An exposed β-strand edge offers a binder backbone hydrogen bonds, but water can supply those too. The chemical problem is to pair with such edges while fitting side chains to the greasy and charged groups around them. Here the target is an elongation factor EFG domain-containing protein from Eubacteriales, and its partner is an 80-residue minibinder.

Target sequence: MAFKIAGSMAFKDAMKKAGGILLEPIMKVIVVVPEDYMGDVIGNINSRRGRIEGMEARSGAQEIRAFVPLSEMFGYATDLRSRTQGRGNYSMEFDHYEQCPKSIQDKVIADAK

Starting binder: SPKRVAVVLLPLDPRQPNAEELAEQQVEKLAERIKAEPDTEWIVIPYRVGEGEDKDEAVQRRFERLKRAAIKRLRELAAQ

This is the structural model for those sequences.
């Protein structure tokens, strides 16, 4: 069997077997904003546990590429629109898995009961 | 020889219009890793993003449909 599905009751046993390793999906996020908003947008990405990969100028705007955990992207469309006065857009796609920080892992375990 | 065990989250957000597309992207990449690592026991944890914030039964039913579809798709892809 290539994989197993686990619910909350089996979760703690699975974590014991994995030695406490929990993986979370990391999204590749591309944000396009006017230059005047770059600082605020970059700061917000960082506050969402994001990592800036790079930035490029695109016809009077800036393209910001970052990796951000999927769990931190909740509400981002609305937040970006508000921060950029409707001038910012973004897209995201799944990129890879990374180990959760301990604090995030503890929260997930607590929510699972 | 003993198998390595990995636990991986599969977050599903039933409130997102593109929830099915996001789930497919995750499942495709996860299937690739599972097939590439046959010595690893993969334990997949589907979970609802925003669980506990409301008790809307329609949202919970969509989550269950997303979960069922994602698991089915993952089995199909991992078997290829």
């Amino acid at each position: 069997m290539a994989f197993k599905i686990a619910g909350s009751m089996a979760f703690k046993d699975a974590m014991k077997k994995a030695g406490g390793i929990l993986l979370e999906p990391i999204m590749k996020v591309i944000v396009v904003v006017p230059e005047d908003y770059m600082g605020d947008v970059i700061g917000n990405i960082n506050s969402r546990r994001g990592r800036i990969e790079g930035m490029e100028a695109r016809s009077g705007a800036q393209e910001i590429r970052a990796f951000v955990p999927l769990s931190e992207m909740f509400g981002y469309a609305t937040d970006l629109r508000s921060r950029t006065q409707g001038r910012g857009n973004y897209s995201m796609e799944f990129d890879h898995y990374e180990q959760c920080p301990k604090s995030i892992q503890d929260k997930v375990i607590a929510d699972a009961k | 020889s003993p198998k390595r065990v990995a636990v991986v989250l599969l977050p599903l957000d039933p409130r997102q219009p593109n929830a099915e597309e996001l789930a497919e992207q995750q499942v495709e990449k996860l299937a690739e890793r599972i097939k590439a690592e046959p010595d690893t026991e993969w334990i997949v944890i589907p979970y609802r993003v925003g669980e506990g914030e409301d008790k809307d039964e329609a949202v919970q039913r969509r989550f269950e449909r997303l979960k069922r579809a994602a698991i089915k798709r993952l089995r199909e892809l991992a078997a290829q």

Every structure below is computed rather than measured, as is every gain, loss or tie. Each mutant is made from the best design so far, the incumbent, and ranked against it. Residues belong to the binder unless identified as the target's. At the start, the binder's first strand pairs with the backbone of target Leu23 and its second with target Lys4 and Ala6, while two helices add side-chain contacts.

Arg15 to Tyr appears inconsequential for predicted binding. The loop arginine has no lasting partner on the target, whereas the tyrosine rests against target Phe74. Two aromatic rings are a reasonable match, but the added contact brings no clear advantage, and the starting design remains the incumbent.

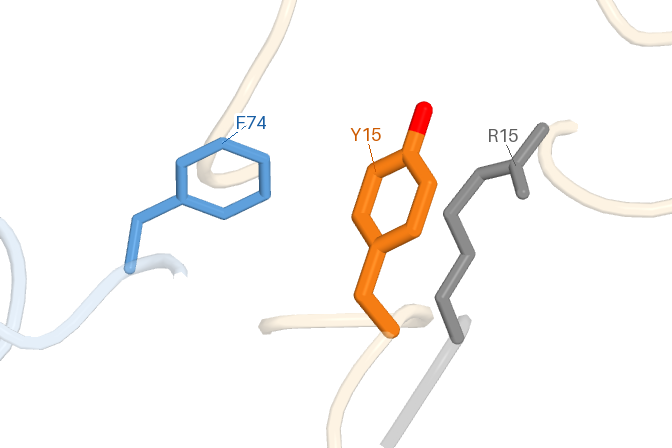
Arg15 to Tyr beside target Phe74, with the old side chain in gray, the new one in orange and the target in blue. These views use one predicted model apiece and draw its polar contacts as dashes; the text counts only contacts that most of the models share.

Of the incumbent and the Leu22 to Ile mutant, the better predicted binder is the mutant. In the first helix, leucine contacts target Met92, while isoleucine reaches both that residue and target Met27. Binder Gln16 also settles against target Met92. Moving the side chain's branch point seems to improve the fit to these flexible, nonpolar methionines, and Ile22 is carried forward.

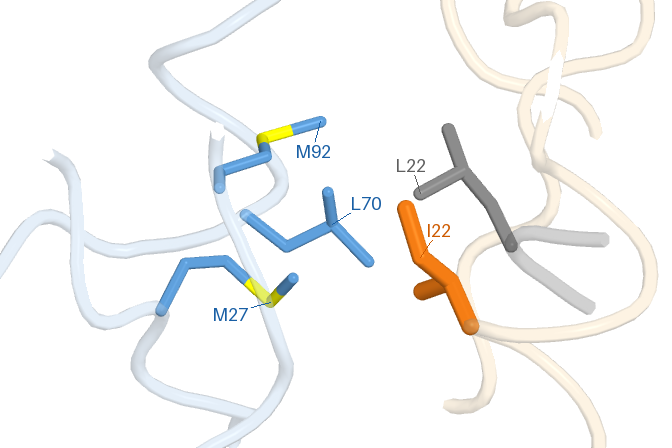
Leu22 to Ile with target Met27, Leu70 and Met92.

Leu9 to Gln may render the binder less potent than the incumbent, according to the prediction. Leu9, in the first strand, lies against target Leu22 and shares a backbone hydrogen bond with target Leu23. The mutant cannot be placed reliably on the target, so its contacts are unknown. A polar amide plausibly suits this greasy spot poorly, and leucine stays.

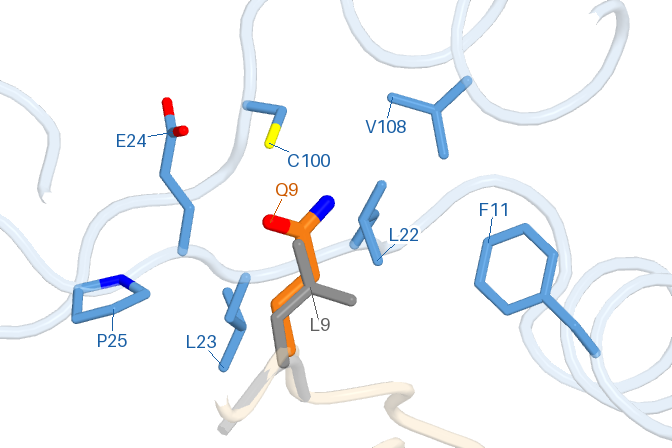
Leu9 to Gln among target residues including Phe11, Leu22, Leu23 and Val108.

Carrying Ile45 to Tyr, the binder forms a modelled interaction far stronger than the incumbent's. Isoleucine on this second strand touches target Ala6 and Phe11, whereas tyrosine covers target Gly7 and Phe11. Glycine has no side chain, so it probably leaves room for a broad, flat ring. Elsewhere, Leu9 gains contact with target Phe11, Ile22 meets target Leu70 and Gln26 hydrogen-bonds to target Tyr97, though Val44 loses target Phe3. This mutant becomes the incumbent.

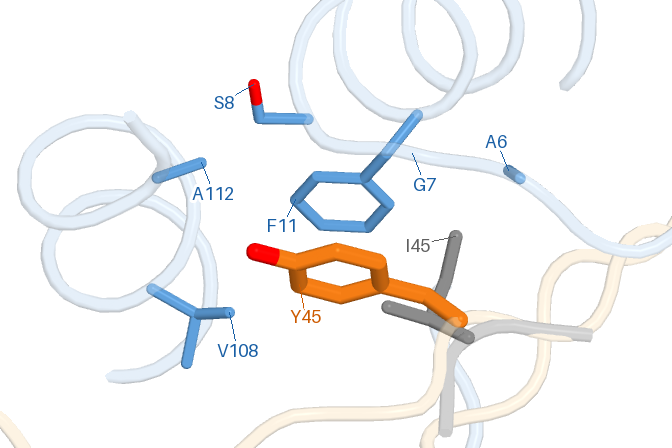
Ile45 to Tyr with nearby target residues, including Ala6, Gly7, Phe11 and Val108.

Relative to the incumbent, Glu53 to Gln makes the computed interaction neither stronger nor weaker. Both versions of this loop residue lean on target Phe74, although Ile22 slips away from target Leu70 in the mutant. The two side chains have similar shapes, so the charge seems to matter little. Glu53 is retained.

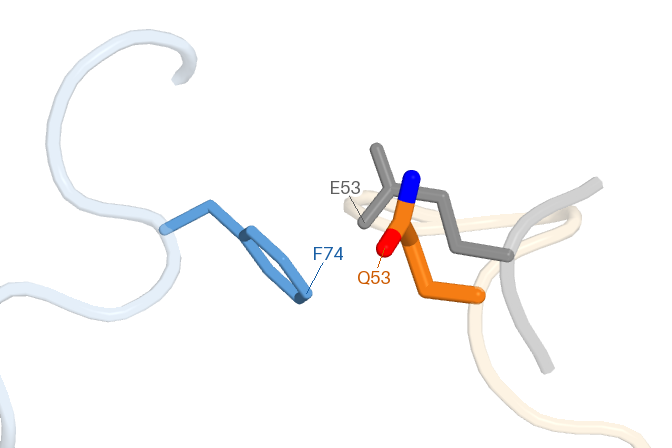
Glu53 to Gln next to target Phe74.

Val8 to Glu appears detrimental to predicted binding. Either side chain sits against target Leu23 and Tyr97, but glutamate brings a charge to this largely nonpolar patch beside the first strand, probably at a cost in shed water. Gln26 also loses its contact with target Phe94 and its hydrogen bond to target Tyr97. New contacts elsewhere, including those of Tyr45 and Tyr47 with target Val108, do not compensate, and valine stays.

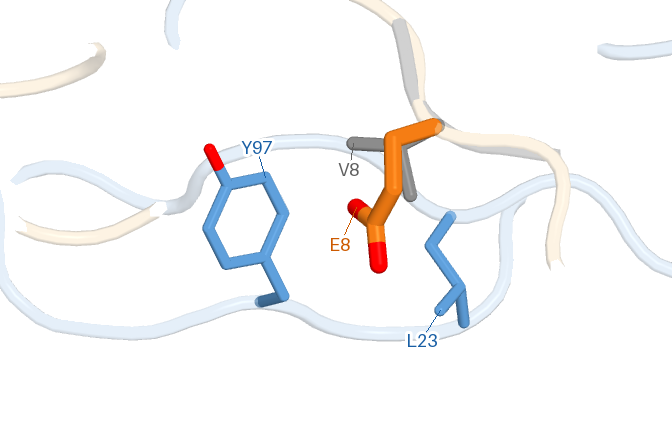
Val8 to Glu with target Leu23 and Tyr97.

Between the incumbent and the Tyr45 to Gly mutant, the better predicted binder is the incumbent, by a wide margin. The ring's contacts with target Gly7 and Phe11 vanish, and glycine only grazes target Ala6. Neighboring Ile43 and Val44 pick up contacts, but the substitution likely leaves a gap and may loosen the strand as well. Tyr45 is kept.

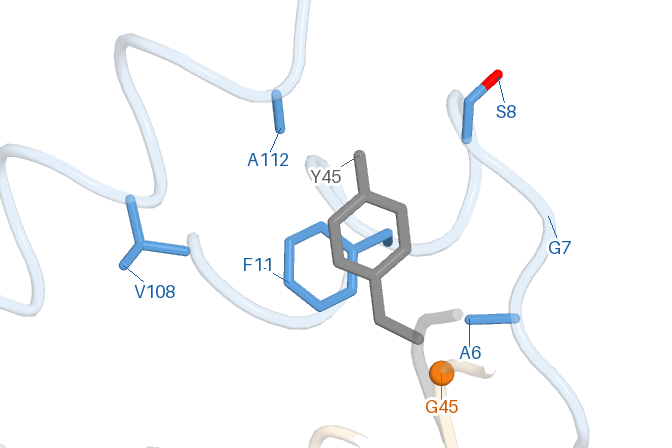
Tyr45 to Gly facing target residues including Ala6, Gly7 and Phe11.

Together, Arg15 to Tyr and Glu51 to Ala may render the binder more potent than the incumbent, by the computed ranking. Both lie in loops. Tyr15 rests on target Phe74, which arginine only brushes, while Ala51 gives up a salt bridge to target Lys113 and has no consistent partner. Tyr15 alone was neutral in an earlier background, which hints at a role for Ala51 or the combination, but the contacts do not explain the gain. Both substitutions are carried forward.

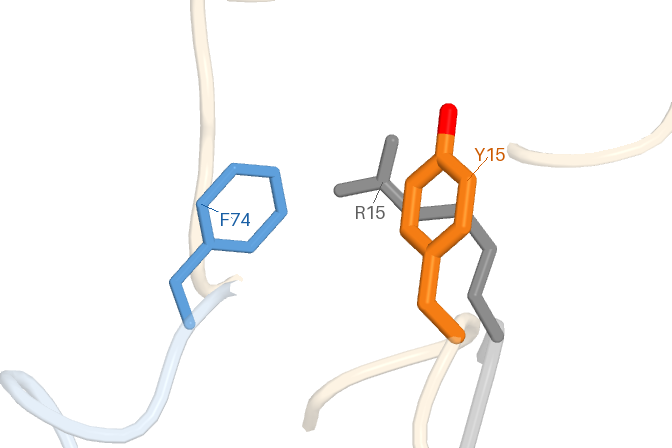
Arg15 to Tyr alongside target Phe74.

With Ile71 to Val, the binder's predicted interaction matches the incumbent's. This second-helix position contacts target Ile5 either way, suggesting that isoleucine's extra carbon is dispensable. The incumbent stands.

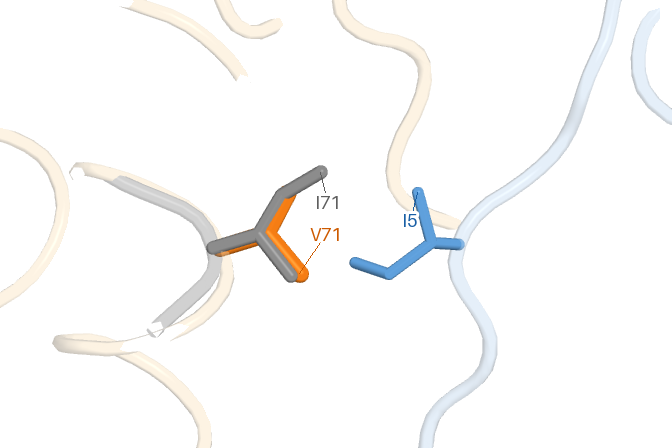
Ile71 to Val beside target Ile5.

Compared with the incumbent, Leu9 to Gly plus Asn18 to Ser makes the modelled interaction weaker. Gly9 preserves the backbone hydrogen bond to target Leu23 but loses leucine's contacts with target Leu22 and Glu24, and Val7 also parts from target Leu22. In the loop, Ser18 gives up only a glancing touch on target Met92. The missing leucine is the likelier cause, though the two changes are not separated. Neither is kept.

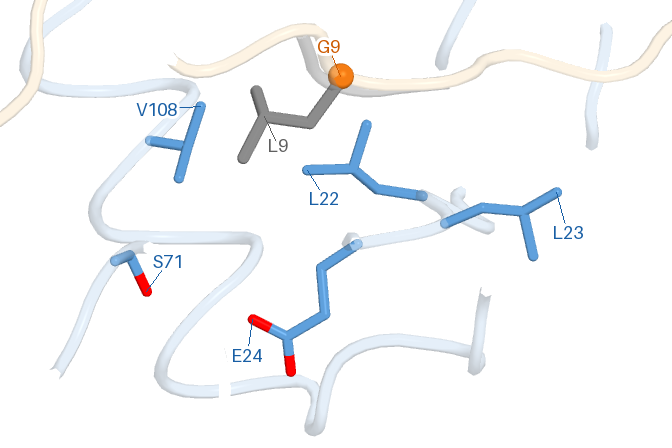
Leu9 to Gly with target residues including Leu22, Leu23 and Glu24.

Pro11 to Thr appears beneficial to computed binding. Both residues, in the first strand, nestle against target Pro25 and Leu70, so the differences lie elsewhere. Tyr47 gains contact with target Asp111, Val49 reaches target Leu70, and the Ala51 backbone hydrogen-bonds to target Lys107. Meanwhile Ile22 loses target Leu70, and Gln26 loses its bond to target Tyr97. Releasing proline's backbone constraint may let the binder seat itself differently. Thr11 joins the incumbent.

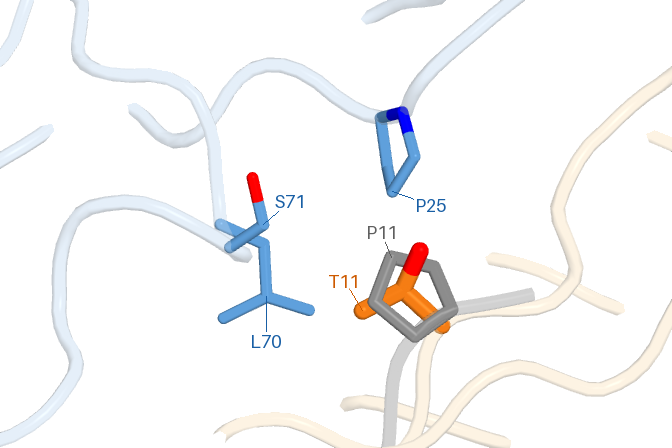
Pro11 to Thr with target Pro25, Leu70 and Ser71.

Of the incumbent and the Arg75 to Lys mutant, neither is expected to be the better binder. Each side chain extends from the second helix to lie against target Phe3. Both are long and positively charged, which probably makes them interchangeable here, and Arg75 remains.

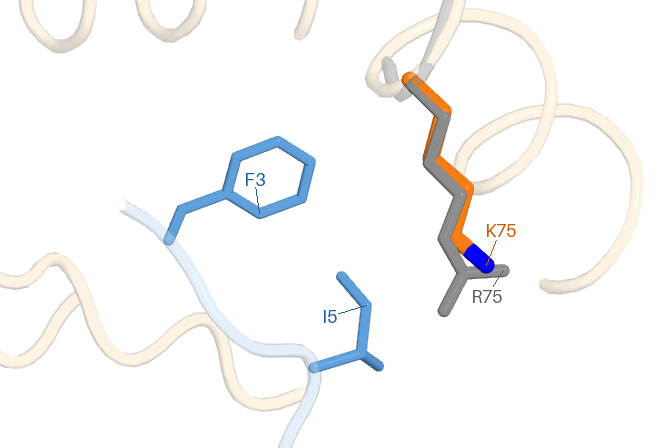
Arg75 to Lys near target Phe3 and Ile5.

Leu9 to Phe may leave the binder with lower predicted potency than the incumbent. Phenylalanine keeps the backbone bond and the contacts with target Leu22 and Val108, and adds target Glu24. However, Tyr45 and Tyr47 both lose target Val108, and Tyr47 loses its hydrogen bond to target Lys107. Despite some gains along the strands, the larger ring seems to crowd its neighbors out of position. Leucine stays.

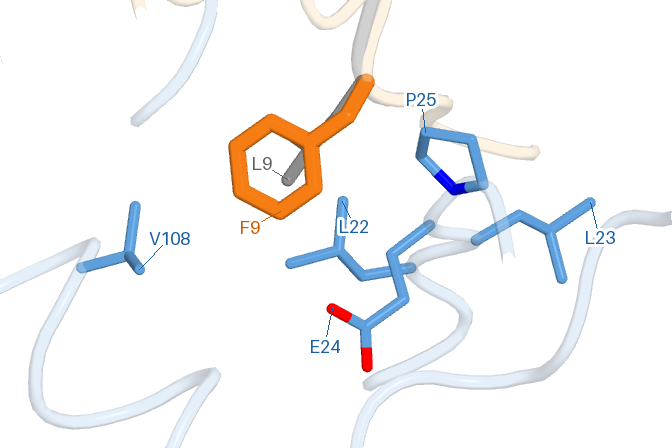
Leu9 to Phe among target residues including Leu22, Glu24 and Val108.

Carrying Tyr45 to Phe and Ala51 to Leu, the binder forms a computed interaction on a par with the incumbent's. Phe45 holds on to target Gly7, Phe11 and Val108 and adds target Ala112. Leu51 still touches target Asp111 but lacks alanine's backbone bond to target Lys107. The ring at position 45 seems more important than its hydroxyl, although the two substitutions could offset each other. Neither is adopted.

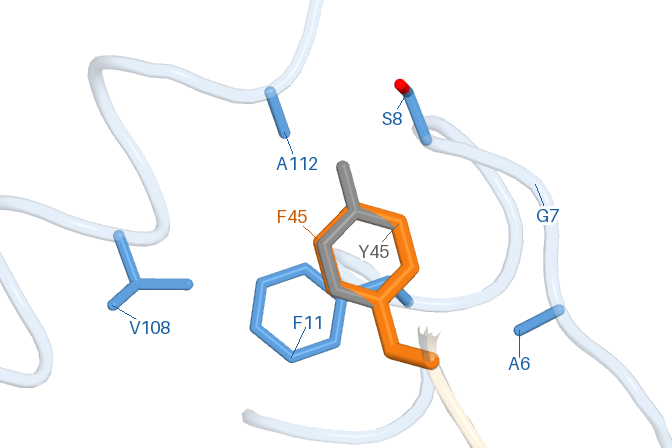
Tyr45 to Phe with target residues including Gly7, Phe11, Val108 and Ala112.

Relative to the incumbent, Glu41 to Val with Tyr47 to Met makes the predicted interaction no stronger or weaker. Both sit in the second strand. Val41 forfeits a salt bridge to target Lys4 and scarcely reaches target Ala2. Met47 retains contact with target Val108 but drops the hydrogen bonds to target Lys107 and Asp111. These polar links may be worth little in competition with water, or a new bond from Asn18 to the backbone of target Met92 may compensate. The incumbent is unchanged.

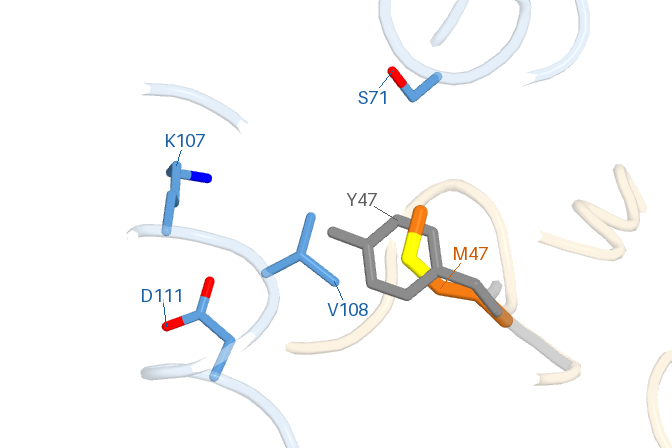
Tyr47 to Met with target Ser71, Lys107, Val108 and Asp111.

The pairing of Arg33 to Ile and Gly50 to Ile appears detrimental to modelled binding. Arg33, in the first helix, skims target Leu23 and Tyr97, and isoleucine skims only the latter. In the loop, Ile50 loses glycine's faint contact with target Phe74, while Val49 leaves target Leu70 and Ala51 leaves target Lys107 and Asp111. The loop may need a bend that glycine permits, but neither substitution is tested alone. Both are set aside.

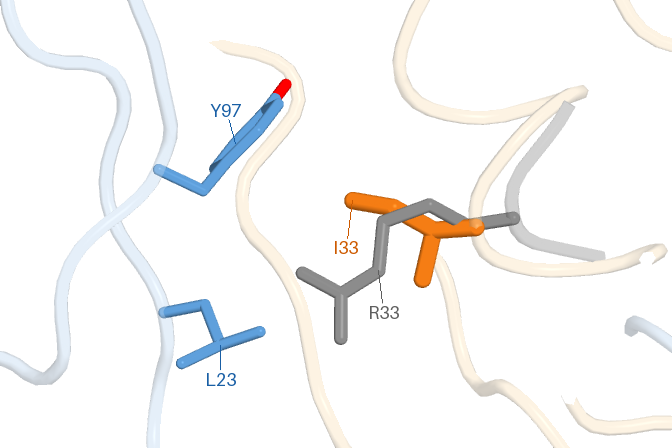
Arg33 to Ile near target Leu23 and Tyr97.

The highest-ranked design in the series carries Pro11 to Thr, Arg15 to Tyr, Leu22 to Ile, Ile45 to Tyr and Glu51 to Ala. It is predicted to bind far better than the start, with a confidently modelled interface.

Its sequence: SPKRVAVVLLTLDPYQPNAEEIAEQQVEKLAERIKAEPDTEWIVYPYRVGAGEDKDEAVQRRFERLKRAAIKRLRELAAQ

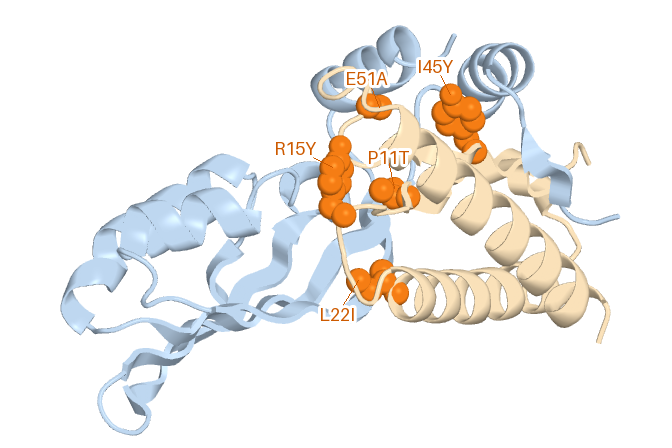
The whole final complex, with the target in pale blue, the binder in pale orange and the side chains that differ from the start as orange spheres.

For this target, the predictions favor two strands that pair with the backbone at target Leu23 and at target Ala2, Lys4 and Ala6, supported by closely fitted nonpolar side chains. Binder position 45 does best with an aromatic ring over target Gly7 and Phe11. Position 9 prefers leucine against target Leu22, position 8 suits valine against target Leu23 and Tyr97, and position 22 favors isoleucine beside target Met27. Threonine outranks proline at position 11, and Tyr15 and Ala51 are favored as a pair. Conservative changes at positions 53, 71 and 75 make little difference.

The predictions argue against a negative charge at position 8, a polar or bulkier residue at 9, and stripping the side chain from 45. More tentatively, since the evidence comes from paired substitutions, they also discourage introducing glycine at position 9 or replacing the glycine at 50 with a bulky residue.